The target was a YlbF family regulator from unclassified Gemmatimonadota.

Target sequence: MEADRHSPGLIRPPALRAGVPRGRGGRVIDDKAQELGRLLGQSEEYKALRRASERLREDGECQRYLGEIERLAAELERAAQQGLEPPKELVEQYDTTLQSVQSNPVYQQMVAAQANFEKLMAKVNERIFDGMKKGSASPIITLG

Starting minibinder sequence: SVREFIAALLFSEPFQELKREASRLMKAGKQIEAIRAVRQFKRELRAAGVAPFAEYFLLPLFQ

Structure prediction before any mutation:
Amino acid sequence: MEADRHSPGLIRPPALRAGVPRGRGGRVIDDKAQELGRLLGQSEEYKALRRASERLREDGECQRYLGEIERLAAELERAAQQGLEPPKELVEQYDTTLQSVQSNPVYQQMVAAQANFEKLMAKVNERIFDGMKKGSASPIITLG
Amino acid sequence: SVREFIAALLFSEPFQELKREASRLMKAGKQIEAIRAVRQFKRELRAAGVAPFAEYFLLPLFQ
């Protein structure tokens, strides 16, 4: 598998407000995007994600295991880059440490909060695309 | 913030695609390839400056 060739780079987020030209439609779009961001920031999903993220950063045990996983992953990646067979001991340590993180309640809470936020964002994305499709098919009536 | 919202929105589908690919690789016995894909995604998020909280969830992709 050529996974590093299947990842040509992430879509860059557009900069809002600072780089957007100020036409009549552009100012309204900026204001609506900011309003949407405020509503998302007030959502229960986003609040739960922020709280879970803060708890995860403060949990010393979980942070220790996460650091070990990062170290082991780097060693395994380095061996693969050199064409070496991955050492079975490192793979086993990686798996054992990963299991420890996954049984941590603070980590479990973060995973659940992220899943809920991802569902919200998927719905938002769907509604944005629906609106774009309708906008390209109909005249825009007055925006407040 | 608006920048965090836009980053989350713009990366939601690529993140879901990574989750599916990593799961497929793990199921195929290609754990190291899954690790490399996840680490490359992390590097791309950091380079784009838009990965404030998704980084911690990349570990379950090896399940």
């Amino acid at each position: 598998m050529e996974a590093d060739r299947h990842s040509p780079g992430l879509i860059r987020p557009p900069a809002l407000r600072a780089g957007v030209p100020r036409g009549r439609g552009g100012r309204v779009i900026d204001d609506k995007a900011q309003e949407l961001g405020r509503l998302l920031g007030q959502s229960e999903e986003y609040k739960a994600l922020r709280r879970a993220s803060e708890r995860l950063r403060e949990d010393g045990e979980c942070q220790r295991y996460l650091g070990e996983i990062e170290r082991l992953a780097a060693e395994l990646e380095r061996a693969a880059q050199q064409g070496l067979e991955p050492p079975k001991e490192l793979v086993e340590q990686y798996d054992t440490t990963l299991q420890s993180v996954q049984s941590n309640p603070v980590y479990q809470q973060m995973v659940a909060a992220q899943a809920n936020f991802e569902k919200l964002m998927a719905k938002v994305n769907e509604r944005i695309f629906d609106g774009m499709k309708k906008g390209s098919a109909s005249p825009i009536i007055t925006l407040g | 913030s608006v920048r965090e919202f836009i980053a989350a929105l713009l990366f939601s589908e690529p993140f879901q695609e990574l989750k599916r690919e990593a799961s497929r690789l793990m199921k195929a016995g290609k754990q190291i390839e899954a690790i490399r894909a996840v680490r490359q995604f992390k590097r791309e998020l950091r380079a784009a400056g838009v990965a404030p909280f998704a980084e911690y969830f990349l570990l379950p992709l090896f399940q």

All structures and binding effects described here are computed predictions, not experimental findings.

## Arg36Lys

Taken alone, the Arg36Lys mutant was predicted to bind about as tightly as the starting design, which remained the baseline for comparison. Arg36, in the binder's third helix, had rested against target Glu77, whereas lysine only grazed target Glu77 and Ala80. The binder shifted, gaining contacts through its Phe62 and losing some through its Tyr56 and Phe57, changes that may have offset each other.

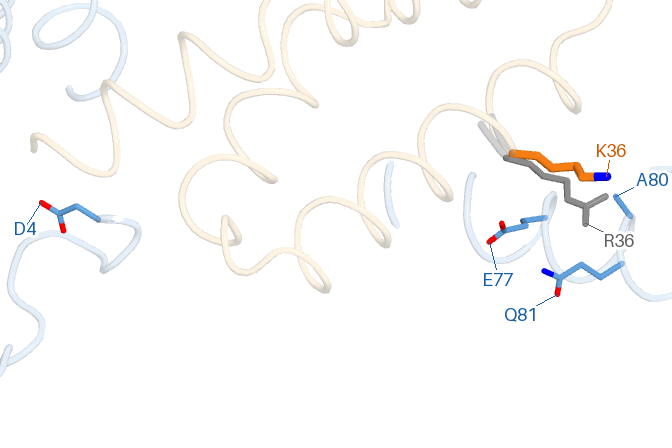
Arg36Lys, with the old side chain in gray, the new one in orange and target residues, including Glu77 and Ala80, in blue. Each close-up shows one of several predicted models, with close polar atoms joined by dashes; a bond that most other predictions lack is treated as absent in the text.

## Phe11Asn

Consider Phe11Asn, which hurt predicted binding and was dropped. Phe11, in the binder's first helix, had no consistent contact with the target, and the mutant could not be placed reliably, so contacts did not explain the loss. Asparagine, a poor helix former, may have unsettled this helix.

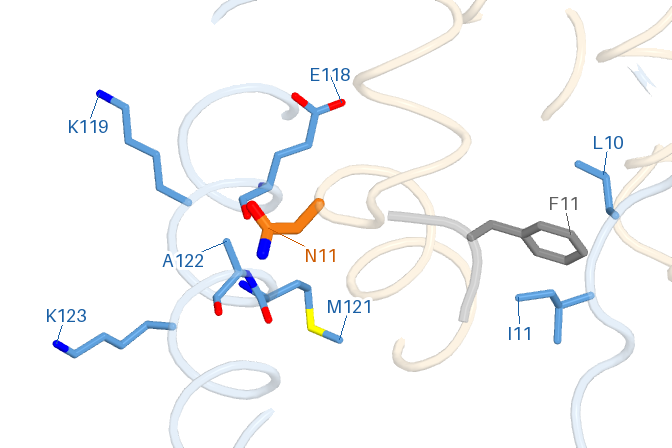
Phe11Asn laid onto the earlier design's pose, near target Glu118, Met121 and Ala122.

## Ile6Leu

As far as predicted binding went, Ile6Leu was neutral and was not kept. Neither isomer engaged the target steadily from this first-helix position. The pose moved and the binder's fourth helix exchanged some contacts for others, with no evident net benefit.

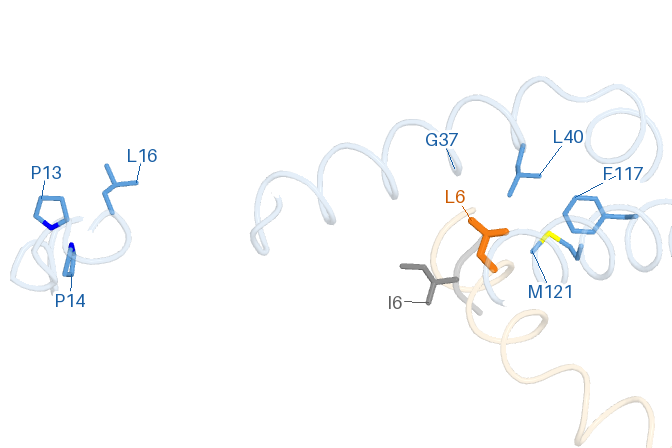
Ile6Leu, with target residues including Phe117 and Met121.

## Gln31Arg

On its own, Gln31Arg left modelled affinity about the same, and the baseline stood. In the binder's third helix, Gln31 had hydrogen-bonded to target Asp95. Arginine made a salt bridge there instead and lay against target Val91 and Tyr94. However, the binder shifted and lost contacts elsewhere, including that of its Arg36 with target Glu77, perhaps cancelling the local gain.

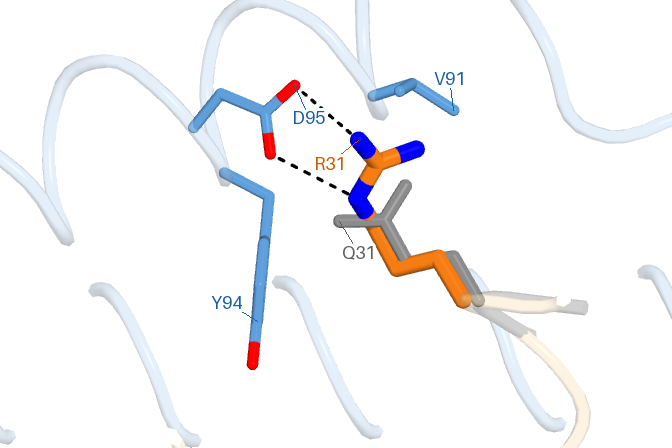
Gln31Arg beside target Val91, Tyr94 and Asp95.

## Leu10Phe

Next came Leu10Phe, which made little difference to predicted binding and was set aside. In this pose, neither side chain reached the target consistently from the binder's first helix, so the larger ring apparently had nothing to add.

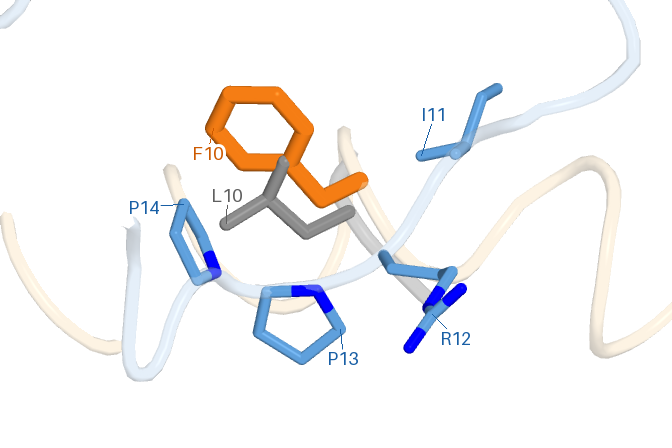
Leu10Phe, with target Ile11, Arg12, Pro13 and Pro14.

## Arg3Met

For predicted binding, Arg3Met was beneficial, and this mutant became the baseline. Arg3, in the binder's first helix, had made no lasting contact, while methionine settled against target Leu49, Arg50 and Ser53. The pose shifted, bringing binder Ala7 onto target Phe117 and binder Leu10 onto target Leu49 and Gln114, although binder Phe57 left Leu49. Removing a positive charge near target Arg50 may have let the first helix approach.

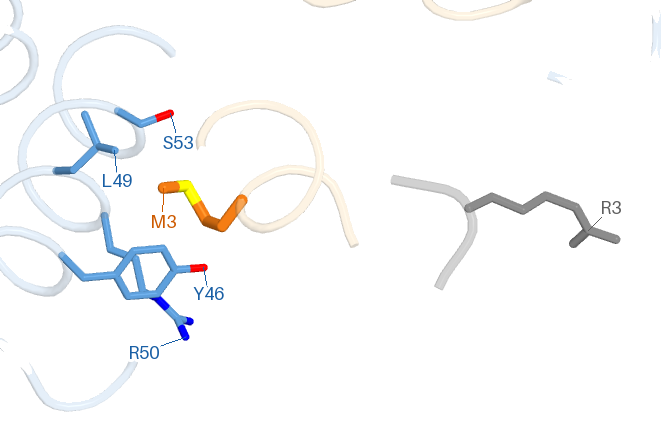
Arg3Met, with the old binder laid onto the new pose beside target Tyr46, Leu49, Arg50 and Ser53.

## Phe15Tyr

The Phe15Tyr mutant was expected to bind about as tightly as the new baseline and was not carried forward. Phe15, in the binder's second helix, only brushed target Glu118. Tyrosine formed a hydrogen bond to target Gln114, but such a bond may merely replace one made with water.

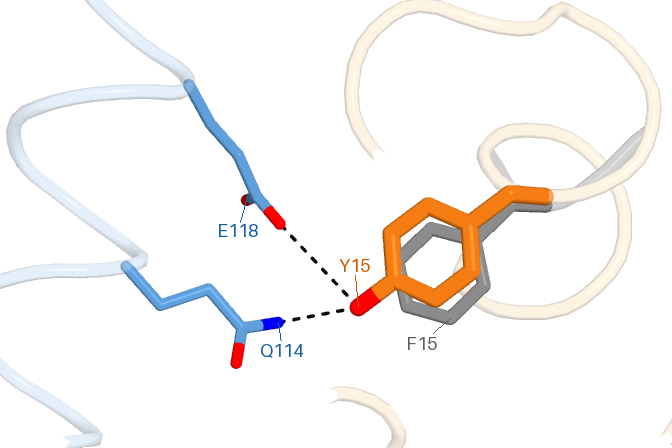
Phe15Tyr beside target Gln114 and Glu118.

## Gln63Asn

Take Gln63Asn, which hardly changed computed binding. The binder's last residue had leaned on target Gln102 and Val111, and the shorter asparagine kept only a marginal contact with Gln102. That terminal packing probably contributed little, and glutamine stayed.

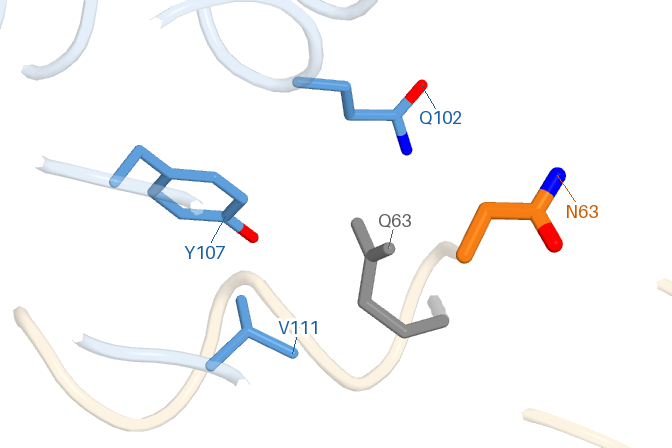
Gln63Asn near target Gln102, Tyr107 and Val111.

## Ile32Phe

In terms of predicted binding, Ile32Phe was strongly detrimental and was rejected. Both side chains reached from the binder's third helix to target Leu76 and Pro86. Elsewhere, binder Arg36 lost target Ala80, and binder Leu59 lost target Ile69. The ring may have been too bulky for a site that suited isoleucine.

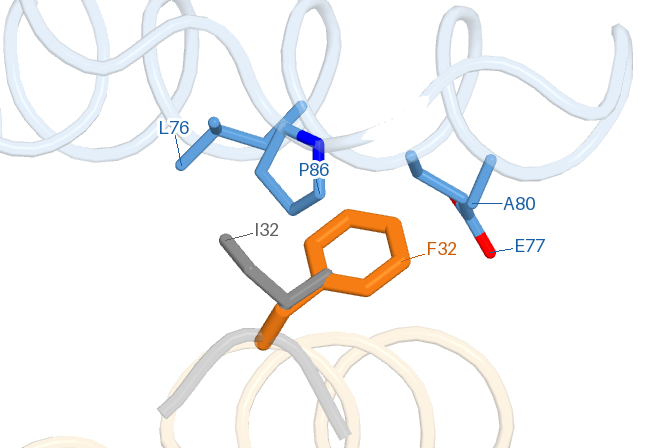
Ile32Phe beside target Leu76, Ala80 and Pro86.

## Arg39Phe

Taken alone, the Arg39Phe mutant was predicted to bind far less tightly than the baseline and was discarded. From the binder's third helix, Arg39 had formed salt bridges with target Glu70 and Glu77 while lying across target Ala73 and Ala74. No dependable pose emerged for the mutant, but phenylalanine cannot form salt bridges, making their loss a likely cause.

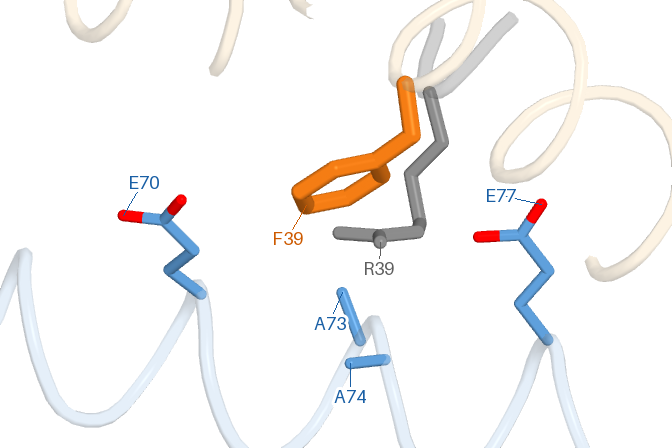
Arg39Phe, with target Glu70, Ala73, Ala74 and Glu77.

## Phe11Ala

Now consider Phe11Ala, which helped predicted binding and joined Arg3Met in the baseline. By this stage, binder Phe11 lay against target Met121 and Asn125, and alanine kept only the Met121 contact. A small, helix-favoring residue may have seated the first helix more comfortably. Asparagine's weaker helix preference would fit its earlier result, though it was tested on a different baseline.

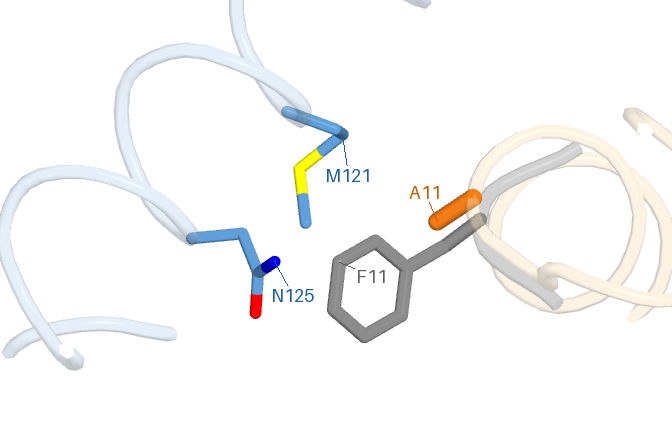
Phe11Ala beside target Met121 and Asn125.

## Pro60Ala

As far as modelled binding went, Pro60Ala was neutral and was not adopted. Proline, in the binder's fourth helix, had sat against target Leu98 and Tyr107, while alanine only skimmed target Tyr107, Val111 and Gln114. Better helix geometry might have compensated for the thinner packing.

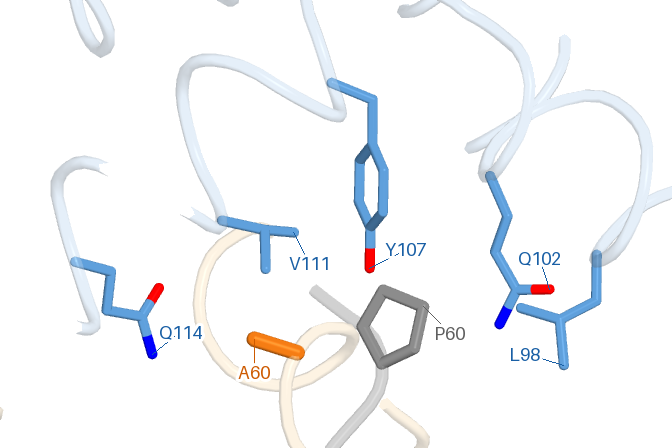
Pro60Ala near target Leu98, Tyr107, Val111 and Gln114.

## Met3Ala

By itself, Met3Ala gave about the same predicted affinity as the baseline, so methionine stayed. Where methionine had met target Leu49, Arg50 and Ser53, alanine met target Tyr46 and Arg50. Binder Ile6 also gained target Leu49, and binder Leu10 gained target Glu118. The result suggested that the benefit of Arg3Met owed more to removing arginine than to methionine's long side chain.

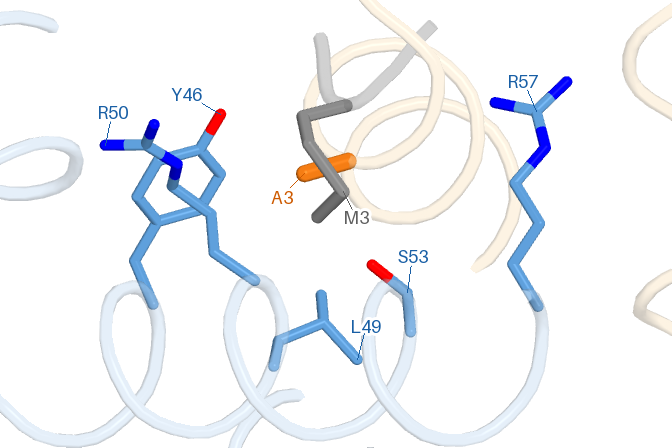
Met3Ala beside target Tyr46, Leu49, Arg50 and Ser53.

## Lys19Asn

Next came Lys19Asn, which weakened predicted binding and was dropped. Lys19, in the binder's second helix, had formed a salt bridge with target Glu118, which the short, neutral asparagine scarcely reached. The hydrogen bond from binder Gln16 to the same glutamate also vanished, suggesting that the charge pair supported its neighbor.

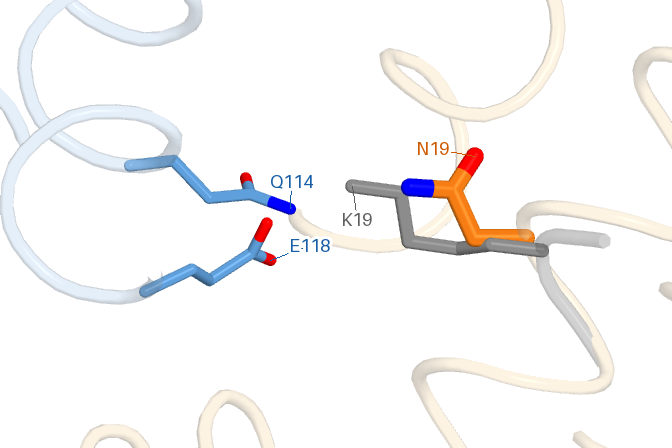
Lys19Asn near target Gln114 and Glu118.

## Leu59Val

For computed binding, Leu59Val was neutral and was not retained. Leu59, in the binder's fourth helix, had pressed against target Tyr107 and Met110, while the shorter valine only just reached Tyr107. That packing was apparently dispensable.

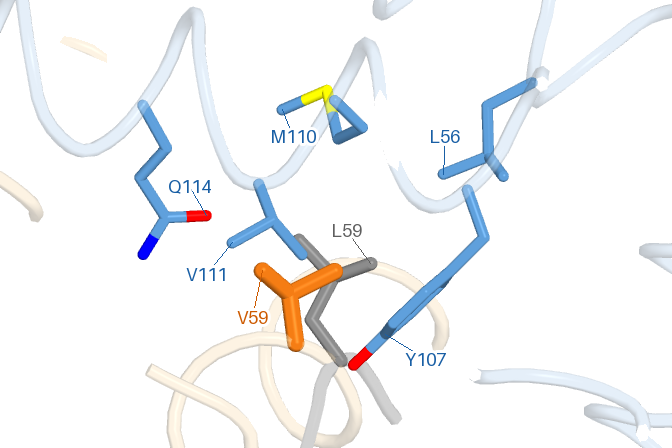
Leu59Val near target Tyr107 and Met110.

## Met3Arg

On its own, Met3Arg lowered predicted affinity, and the baseline kept methionine. The restored arginine still touched target Arg50, but no longer target Leu49 or Ser53, and it placed like charges close together. Binder Gln16 also lost its hydrogen bond to target Glu118. Because alanine had been tolerated here, repulsion was a more plausible cause than lost packing.

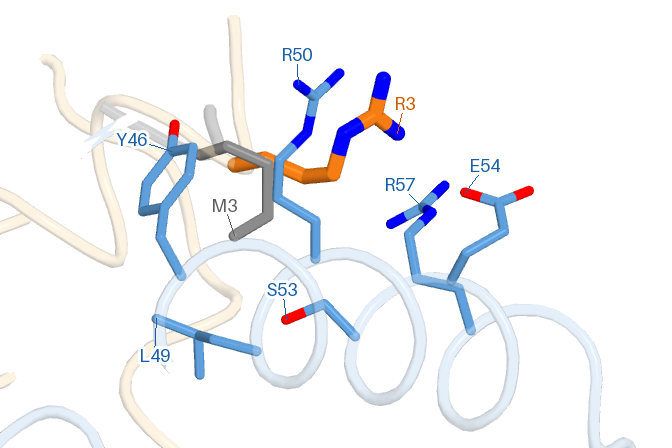
Met3Arg beside target Leu49, Arg50 and Ser53.

## Glu17Asp

Take Glu17Asp, which left predicted binding essentially unchanged and was not kept. Neither acid made regular contact with the target from the binder's second helix, so shortening the side chain presumably left the interface undisturbed.

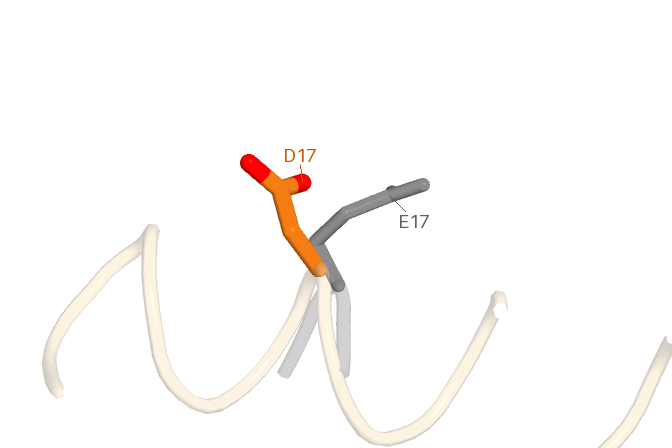
Glu17Asp, with no target residue close enough to be drawn.

## Leu58Met

In terms of modelled binding, Leu58Met was neutral, and leucine stayed. Leu58, in the binder's fourth helix, had only grazed target Leu66 and Glu70, whereas methionine nestled against target Leu66, Ile69 and Tyr107. The pose moved, however, and binder Pro60 lost Tyr107, possibly offsetting the fuller local packing.

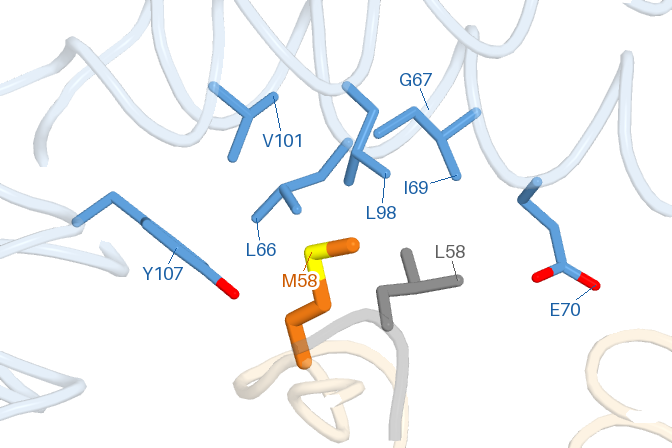
Leu58Met near target Leu66, Ile69, Glu70 and Tyr107.

## Phe62Leu

Taken alone, the Phe62Leu mutant was predicted to bind far more tightly and became the baseline. Both side chains only brushed target Tyr94 and Leu98 from the binder's fourth helix, so local contacts did not explain the gain. Elsewhere, binder Phe53 gained target Ser53 and Leu56, and binder Phe15 settled onto target Glu118, while binder Pro60 lost target Tyr107. The smaller residue may have let the fourth helix fit better.

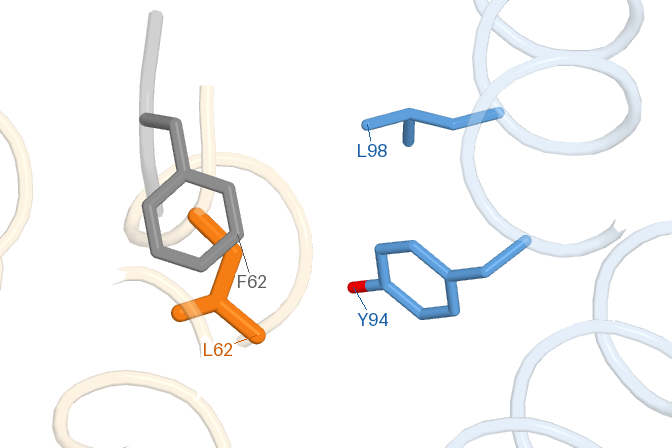
Phe62Leu near target Tyr94 and Leu98.

The best design overall was Arg3Met/Phe11Ala/Phe62Leu, which was confidently positioned on the target and predicted to bind far better than the start.

Final sequence: SVMEFIAALLASEPFQELKREASRLMKAGKQIEAIRAVRQFKRELRAAGVAPFAEYFLLPLLQ

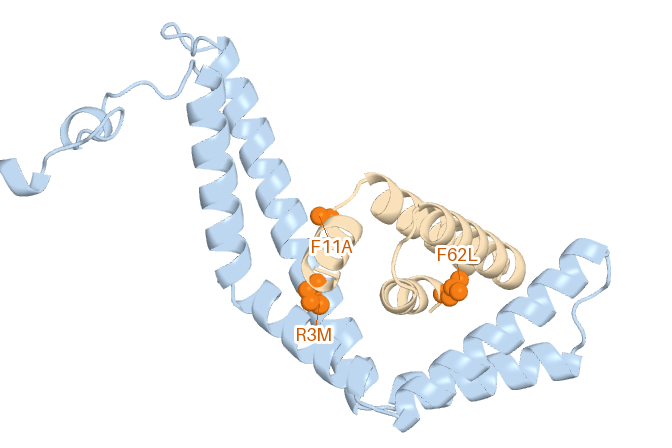
The final complex, with the target in pale blue, the binder in pale orange and the Arg3Met/Phe11Ala/Phe62Leu side chains as orange spheres.

The predictions favored long, positive side chains facing the target's glutamates: binder Arg39 at target Glu70 and Glu77, accompanied by binder Lys42, Arg43 and Arg46, and binder Lys19 at target Glu118. They also favored aliphatic residues at binder positions 32 and 62, alanine at 11, and an uncharged methionine or alanine at 3. Binder Phe53, Tyr56 and Phe57 supplied aromatic packing, though no mutation tested them. The choices to avoid were arginine beside target Arg50, asparagine at binder positions 11 and 19, and phenylalanine at binder positions 11, 32, 39 and 62.